The target is a DUF1643 domain-containing protein from Betaproteobacteria, and the binder is a nanobody. The site spans several strands, their neighbouring loops and the charged end of a helix.

Target sequence: MTVLRGTAESGASYSSCLRWRYLLWRRWDEAKPVANFLMLNPSTADERKLDPTCSRARDFAGRWGYGALVVTNVFAWRATDPAAMKAAKDPVGPENDAAIARAAREAAIVVCAWGNHGAHLERSARVVSLLKHAGLRLHALRLNGSGEPAHPLYLKAGLQPLRWAG

Starting nanobody: ELQLVESGGGLVQAGGSLTVSCAASGDSISISSMGWSRQAPGKERELVAEIYVQGGTNYADTVKGRFTISRDNAKNTLYLQMNSLKPEDTAMYYCAAKKWSPDFPRQYHWGQGTQVTVSG

Structure prediction before any mutation:
């Protein structure tokens, strides 16, 4: 069971225990399409404020001409560092695959940006398979040397999303 | 405000074909998922076909291979091509648009419907 917090313009979706965050959204222009950023795991952003990573994603989406940001994560477990997320018993979350698929299907673009830690438990491969079976096109800003899509926080602000075969 | 008007319904013989259209005005359909649903007398409305923002499609099992959903964003129009029609396809056909929403209840904009009747 999920809990929705916030407003249609600024909010988030959680498990009832609040340990997993499935969605975070911001909407600033209803006449423009939705960008979905699919990242590693939730940190401190919530329905009321963004963290640096989500602020960066919003800035990219705005610069590219989208009117909303929807953030999903390959792991829904809320943690401020990847080691704590990796130590969680179920870092993915029982409703996370459904949340990822729905958000991607309703967005005009899916930007994969989960970084090297997304490979933990082969999760990135699982998510790519899920999205490709749904017939969705994937994008990334850059690929790391590992082949994983780079996390957005440290990338140049002027980058454009590039089609990524996954 | 998005408004949807269906057209193209009518009477057709079993095995025949028909195209129904949905003209949209007020807003662009390019940023919405669009779909067709149908309701036969005494039955609940059921999804027939969807087309997503990125262009992927989904069909009810009962119409796969016979029906094709498409849209023309420049004309702001949604189409449903129906081939190999059967009497059980008889229904009122409704165009729908789904605005993006998080996990809140989805808002649908519905047209008034167009009747398709398949005889034989």
């Amino acid at each position: 069971m999920t809990v929705l917090r916030g407003t249609a313009e600024s909010g988030a979706s959680y498990s009832s225990c609040l340990r997993w965050r499935y969605l975070l959204w911001r909407r600033w222009d209803e006449a423009k399409p939705v960008a979905n950023f699919l990242m590693l795991n939730p940190s401190t952003a919530d329905e009321r404020k963004l963290d640096p990573t989500c602020s960066r994603a919003r800035d990219f989406a705005g610069r590219w001409g989208y009117g909303a940001l929807v953030v999903t994560n390959v792991f829904a477990w809320r943690a401020t560092d990847p080691a704590a997320m990796k130590a969680a018993k179920d870092p993915v979350g029982p409703e996370n695959d459904a949340a990822i698929a729905r958000a991607a299907r309703e967005a005009a673009i899916v930007v994969c940006a989960w970084g090297n830690h997304g490979a933990h438990l082969e999760r990135s491969a699982r998510v790519v398979s899920l999205l490709k079976h749904a017939g969705l096109r994937l994008h990334a800003l850059r690929l790391n040397g590992s082949g994983e899509p780079a996390h957005p926080l440290y990338l140049k602000a002027g980058l454009q999303p590039l089609r990524w075969a996954g | 405000e998005l408004q949807l008007v269906e057209s193209g319904g009518g009477l057709v013989q079993a095995g025949g074909s028909l195209t129904v259209s949905c003209a949209a005005s007020g807003d662009s359909i390019s940023i919405s998922s669009m779909g067709w649903s149908r309701q036969a007398p005494g039955k609940e409305r059921e999804l027939v076909a969807e087309i997503y923002v990125q262009g992927g499609t989904n069909y009810a099992d009962t119409v796969k291979g016979r029906f094709t959903i498409s849209r023309d964003n420049a004309k702001n129009t949604l189409y449903l091509q129906m081939n190999s029609l059967k009497p059980e396809d008889t229904a009122m056909y409704y165009c729908a648009a789904k605005k993006w929403s998080p996990d809140f209840p989805r808002q649908y904009h519905w047209g008034q419907g167009t009747q398709v009747t398949v005889s034989g």

All structures and binding changes here are computed predictions, not measurements. Residues are numbered sequentially along each chain, without an antibody numbering scheme.

All three binding loops reach the target at the start. In CDR1, Ile31 rests against target Ala31 and Pro33. In CDR2, Tyr52, Val53 and Gln54 meet the helix end and adjacent loops, while in CDR3, Trp100 lies across the strands. Each candidate is compared with the baseline, the best design so far.

The Arg106→Gly variant probably binds about as strongly as the starting design, according to the prediction. In CDR3, Arg106 forms a salt bridge with target Glu106 but also lies against the like-charged target Arg102. Glycine gives up both the attraction and the repulsion, which may roughly cancel, although binder Lys98 now comes near Arg102. The baseline is unchanged.

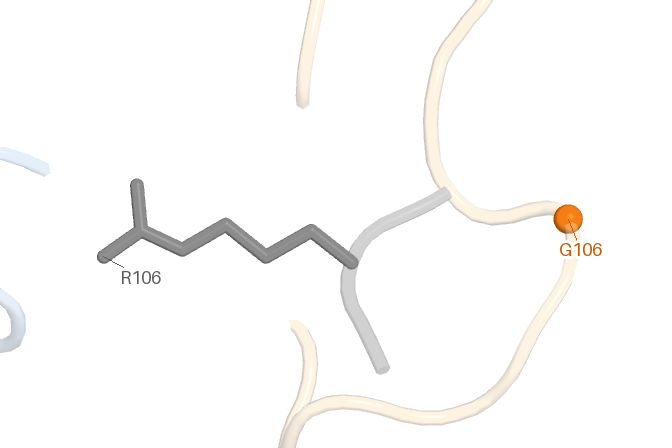
Arg106→Gly, with the old binder laid onto the new pose, shows the old side chain in gray and the new residue in orange; target residues, blue in close-ups, are too distant to appear here. Here and below, any dashes link polar atoms that lie close in one sampled model; the text goes by what most predictions agree on, which may be fewer bonds.

Tyr52→Asp is flagged as lowering predicted affinity. The tyrosine lies against target Arg105 on the helix, whereas the aspartate variant cannot be placed reliably on the target. An acid might seem a natural partner for arginine, but this position may need the packing surface that a short, charged side chain lacks. Tyrosine stays.

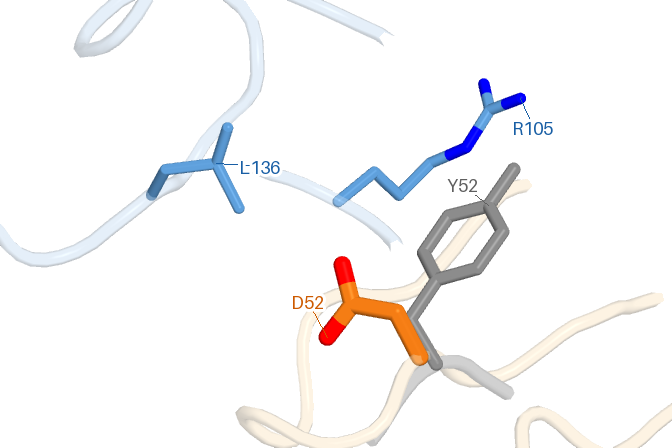
Tyr52→Asp is shown with target Arg105 and Leu136.

For Gln54→Ile + Arg106→Glu, predicted affinity falls sharply. In the baseline, binder Gln54 hydrogen-bonds to the backbone of target Ala104, Ala107 and Arg137, and binder Arg106 pairs with target Glu106. Neither replacement can make the same side-chain bonds, and no dependable pose emerges. This candidate alone cannot apportion the loss, and both mutations are dropped.

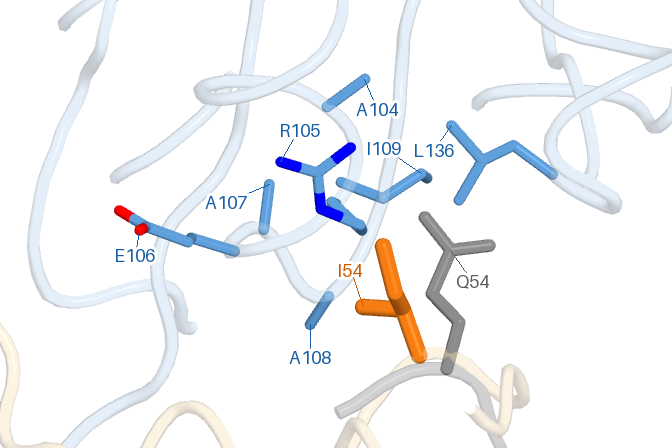
Gln54→Ile in the double variant is laid onto the earlier pose, beside target Ala104 through Ala108, Ile109 and Leu136.

The expected outcome of Ser101→Asp is no real change in binding. Ser101 hydrogen-bonds through its backbone to target Arg102, while aspartate only grazes that residue. The added negative charge finds no salt bridge, and the baseline keeps serine.

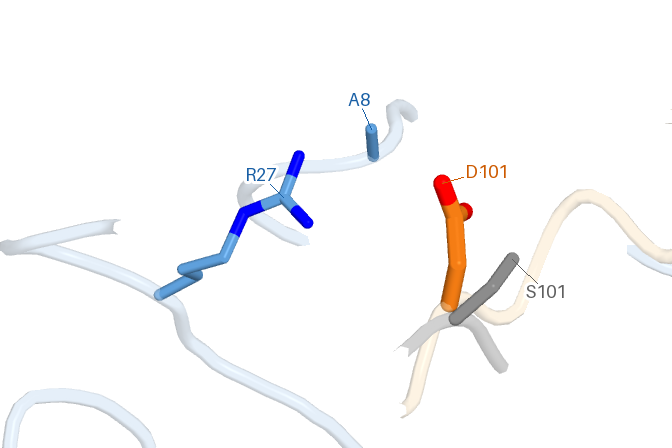
Ser101→Asp is shown with target Ala8 and Arg27.

With Gln54→Ile alone, the modelled interaction is severely undermined. Again there is no reliable pose, so this mutation is enough to account for the earlier double variant's loss. A glutamine amide can both donate and accept hydrogen bonds, which suits exposed target backbone, and isoleucine presumably leaves those polar groups unsatisfied. Gln54 is retained.

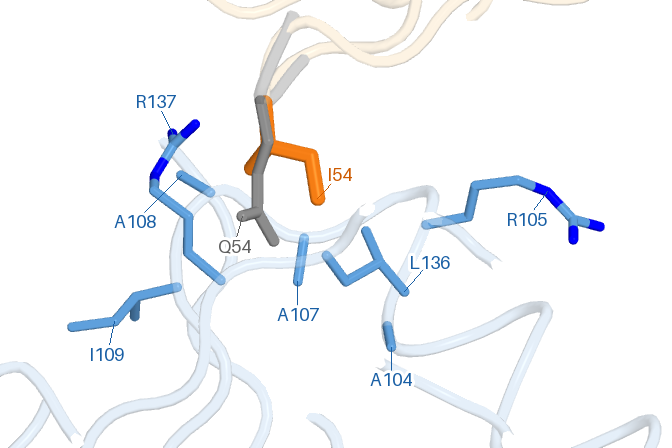
Gln54→Ile is laid onto the earlier pose, among target residues including Ala104, Ala107, Ala108 and Arg137.

The Trp100→Leu variant is predicted to bind about as strongly as the baseline. Tryptophan covers target Trp25, Arg27, Val34, Val70 and Glu106, and its backbone hydrogen-bonds to Arg27. Leucine keeps only the packing against Arg27 and Val34, and binder Arg106 loses its salt bridge. A smaller hydrophobic side chain apparently suffices if it reaches these strand residues, but without a gain it is not adopted.

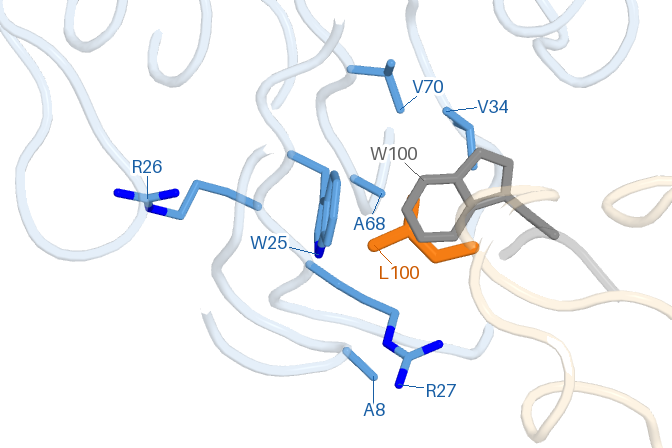
Trp100→Leu is shown among target residues including Trp25, Arg27, Val34 and Val70.

Arg106→Asp registers as essentially flat in predicted affinity. Reversing the charge could in principle attract target Arg102, but aspartate makes no lasting contact. Together with the glycine result, this suggests that binder position 106 contributes little overall. Arginine remains.

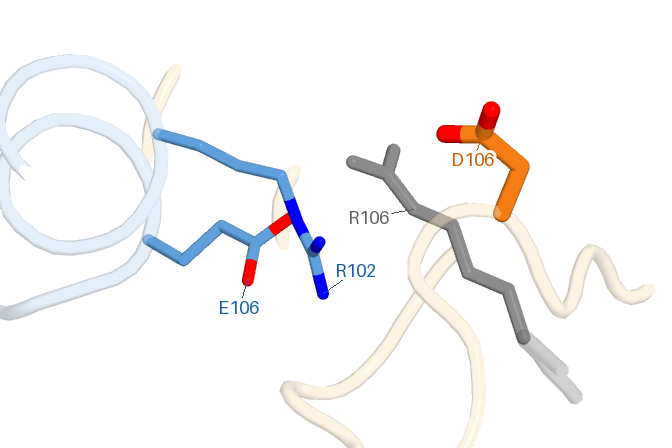
Arg106→Asp is shown with target Arg102 and Glu106.

The Tyr52→Leu variant's predicted affinity increases. Leucine lies against target Arg105 as tyrosine did, and binder Glu50 now forms a salt bridge with that arginine, while binder Arg106 loses both its attractive and repulsive charge pairings. Unlike aspartate, leucine offers a nonpolar surface for the arginine's aliphatic stem, and being smaller than tyrosine it may let Glu50 reach the charged tip. This candidate becomes the baseline.

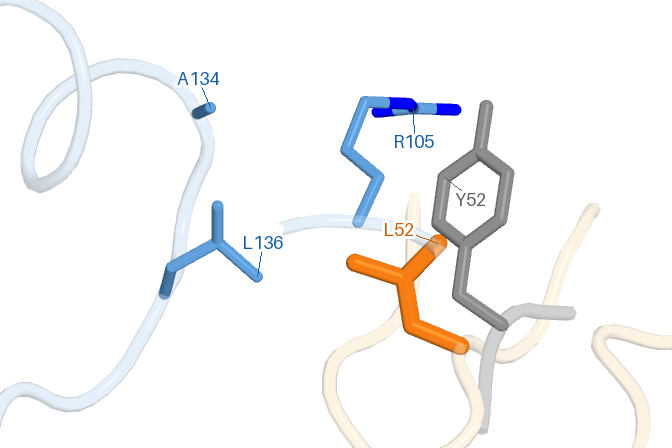
Tyr52→Leu is shown with target Arg105, Ala134 and Leu136.

The outcome of Phe104→Pro is a predicted gain in binding. In the current baseline, phenylalanine touches target Leu23 and Arg102. Proline keeps only Arg102, and binder Lys98 loses a salt bridge to target Glu106. The contacts do not explain the gain, though proline may help hold CDR3 in a suitable shape. The mutation is carried forward.

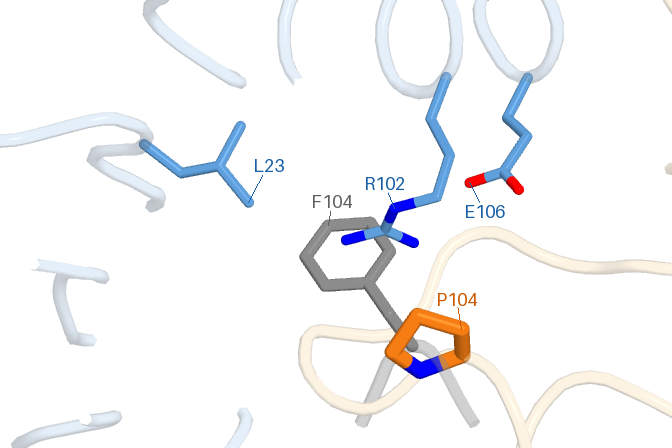
Phe104→Pro is shown with target Leu23, Arg102 and Glu106.

Gln107→Gly leaves the computed strength of the interaction largely undisturbed. Glutamine hydrogen-bonds to target Glu106, and glycine has no persistent contact. That bond seems to be worth little, as is common where water can substitute for a partner. The baseline keeps glutamine.

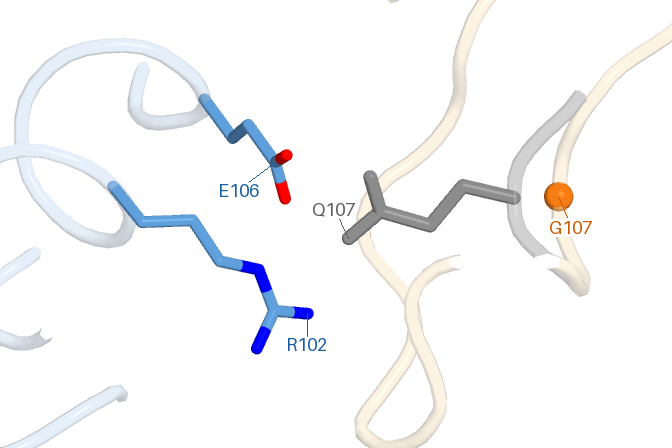
Gln107→Gly is shown with target Arg102 and Glu106.

The Trp100→Val variant is expected to bind much less strongly. Valine merely brushes target Arg27, and the packing across the strands disappears. The nanobody shifts, separating its Ile31 from target Ala31 and breaking the bond from its Ser101 to target Arg102. New contacts from binder Lys98 and Asp103 do not compensate. Since leucine is tolerated, valine is probably too short to reach the hydrophobic surface, and it is rejected.

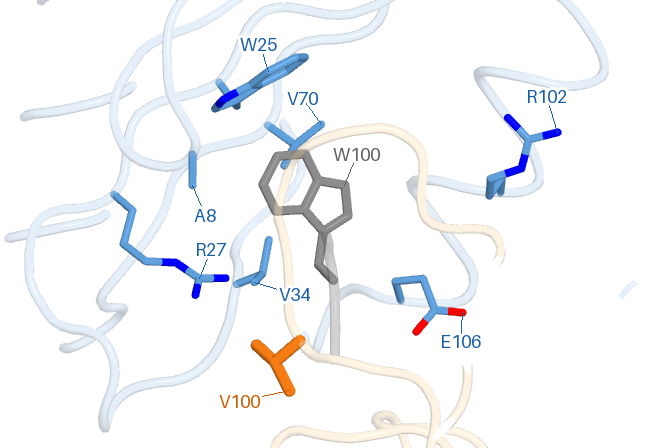
Trp100→Val is shown among target residues including Trp25, Arg27, Val34 and Val70.

Ser33→Val + Pro105→Asp is flagged as raising predicted affinity. In CDR1, serine only skims target Arg105 and Glu106, whereas valine settles against Glu106. Binder position 105 has no stable target contact before or after. Elsewhere, binder Leu52 renews its packing against Arg105, and binder Arg106 recovers its salt bridge along with its closeness to target Arg102. Valine makes the visible contact, but aspartate could act through loop shape or charge, so the credit belongs to the pair. Both join the baseline.

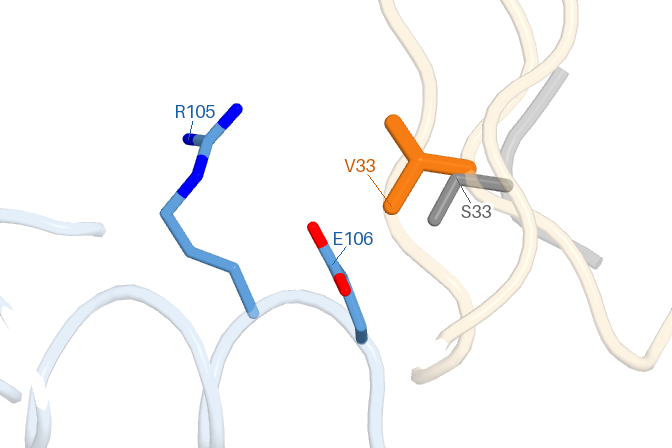
Ser33→Val is shown with target Arg105 and Glu106.

For Glu50→Tyr + Leu52→Asn, modelled affinity decreases. Tyrosine replaces the salt bridge to target Arg105 with packing. Asparagine keeps leucine's contacts with target Arg105 and Leu136 and adds a hydrogen bond to the backbone of Gly135, while binder Arg106 again loses its salt bridge. Giving up a charge partner and a nonpolar neighbour for Arg105 may outweigh the new contacts, though neither mutation is tested alone. Neither is kept.

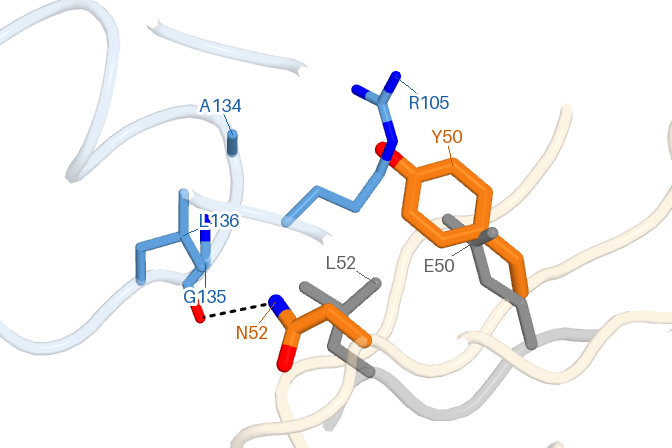
Glu50→Tyr + Leu52→Asn is shown with target Arg105, Ala134, Gly135 and Leu136.

The computed outcome of Gly56→Ala is a gain in binding. Glycine scarcely reaches target Gly135, but alanine's methyl group rests against it. Binder Gln54 also gains contact with target Leu136, and the backbone of binder Pro102 hydrogen-bonds to target Arg102. The methyl probably fills a small gap and may steady CDR2. Alanine is adopted.

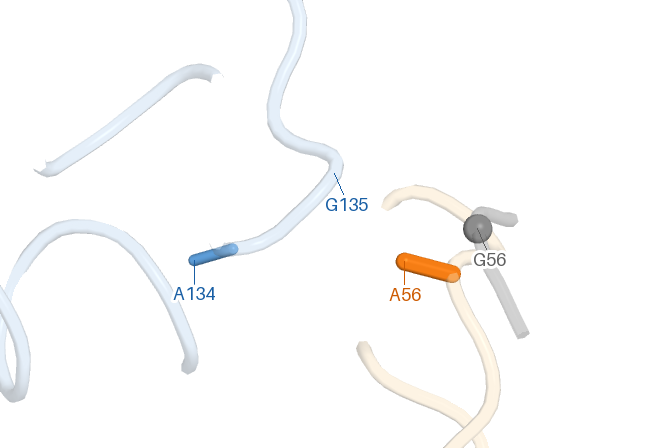
Gly56→Ala is shown with target Ala134 and Gly135.

With Trp100→Arg, the predicted interaction is greatly undermined. Tryptophan spreads from CDR3 over target Trp25, Arg27, Val34, Val70 and Glu106. Arginine keeps only Val34 of these and turns toward a target loop, lying against Lys32 and Pro33 and hydrogen-bonding to the backbone of Glu30, Ala31 and Lys32. The nanobody shifts, so that its Ile31, Gln54 and Lys99 lose contacts while its Val53, Lys98 and Pro102 gain others. Arginine has the length that valine lacks, but its charged tip probably suits the largely nonpolar strand surface poorly, and the new bonds do not appear to repay the lost packing. The baseline keeps tryptophan.

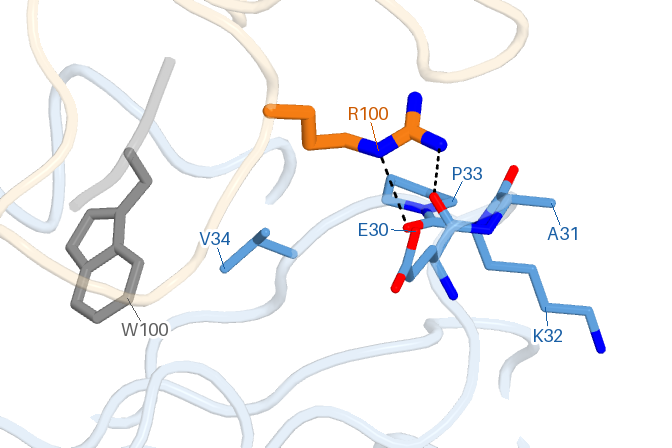
Trp100→Arg, with the old binder laid onto the new pose, is shown with target Glu30, Ala31, Lys32, Pro33 and Val34.

The best design overall carries Ser33→Val + Tyr52→Leu + Gly56→Ala + Phe104→Pro + Pro105→Asp. It is predicted to bind far better than the start, with a confidently modelled interface.

Final nanobody: ELQLVESGGGLVQAGGSLTVSCAASGDSISISVMGWSRQAPGKERELVAEILVQGATNYADTVKGRFTISRDNAKNTLYLQMNSLKPEDTAMYYCAAKKWSPDPDRQYHWGQGTQVTVSG

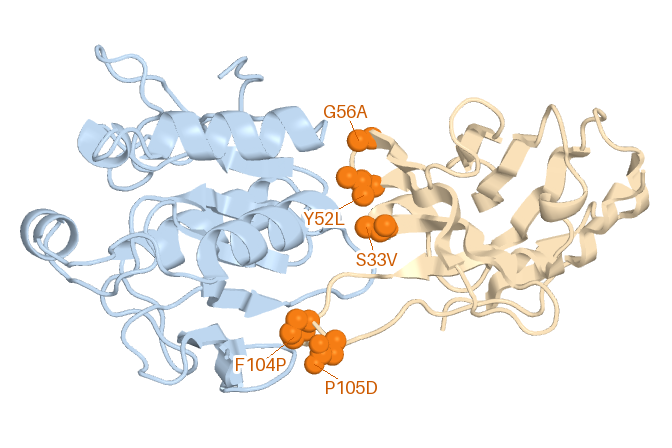
The whole final complex shows the target in pale blue and the binder in pale orange, with side chains that differ from the start as orange spheres.

Against this target, the predictions favor a binder with two anchors. One is glutamine at position 54, hydrogen-bonded to the target backbone around Arg137. The other is a hydrophobic side chain at position 100, tryptophan or leucine, long enough to lie on the strands at target Arg27 and Val34. Around them, the predictions favor Glu50 and Leu52 as charged and nonpolar partners for target Arg105, alanine at 56 against target Gly135, proline at 104, and Val33 together with Asp105.

The changes to avoid are isoleucine at 54, short valine or charged arginine at 100, aspartate at 52, and the pairing of Tyr50 with Asn52. Adding an acid at binder position 101 or 106 brings no predicted benefit, even with target Arg102 nearby.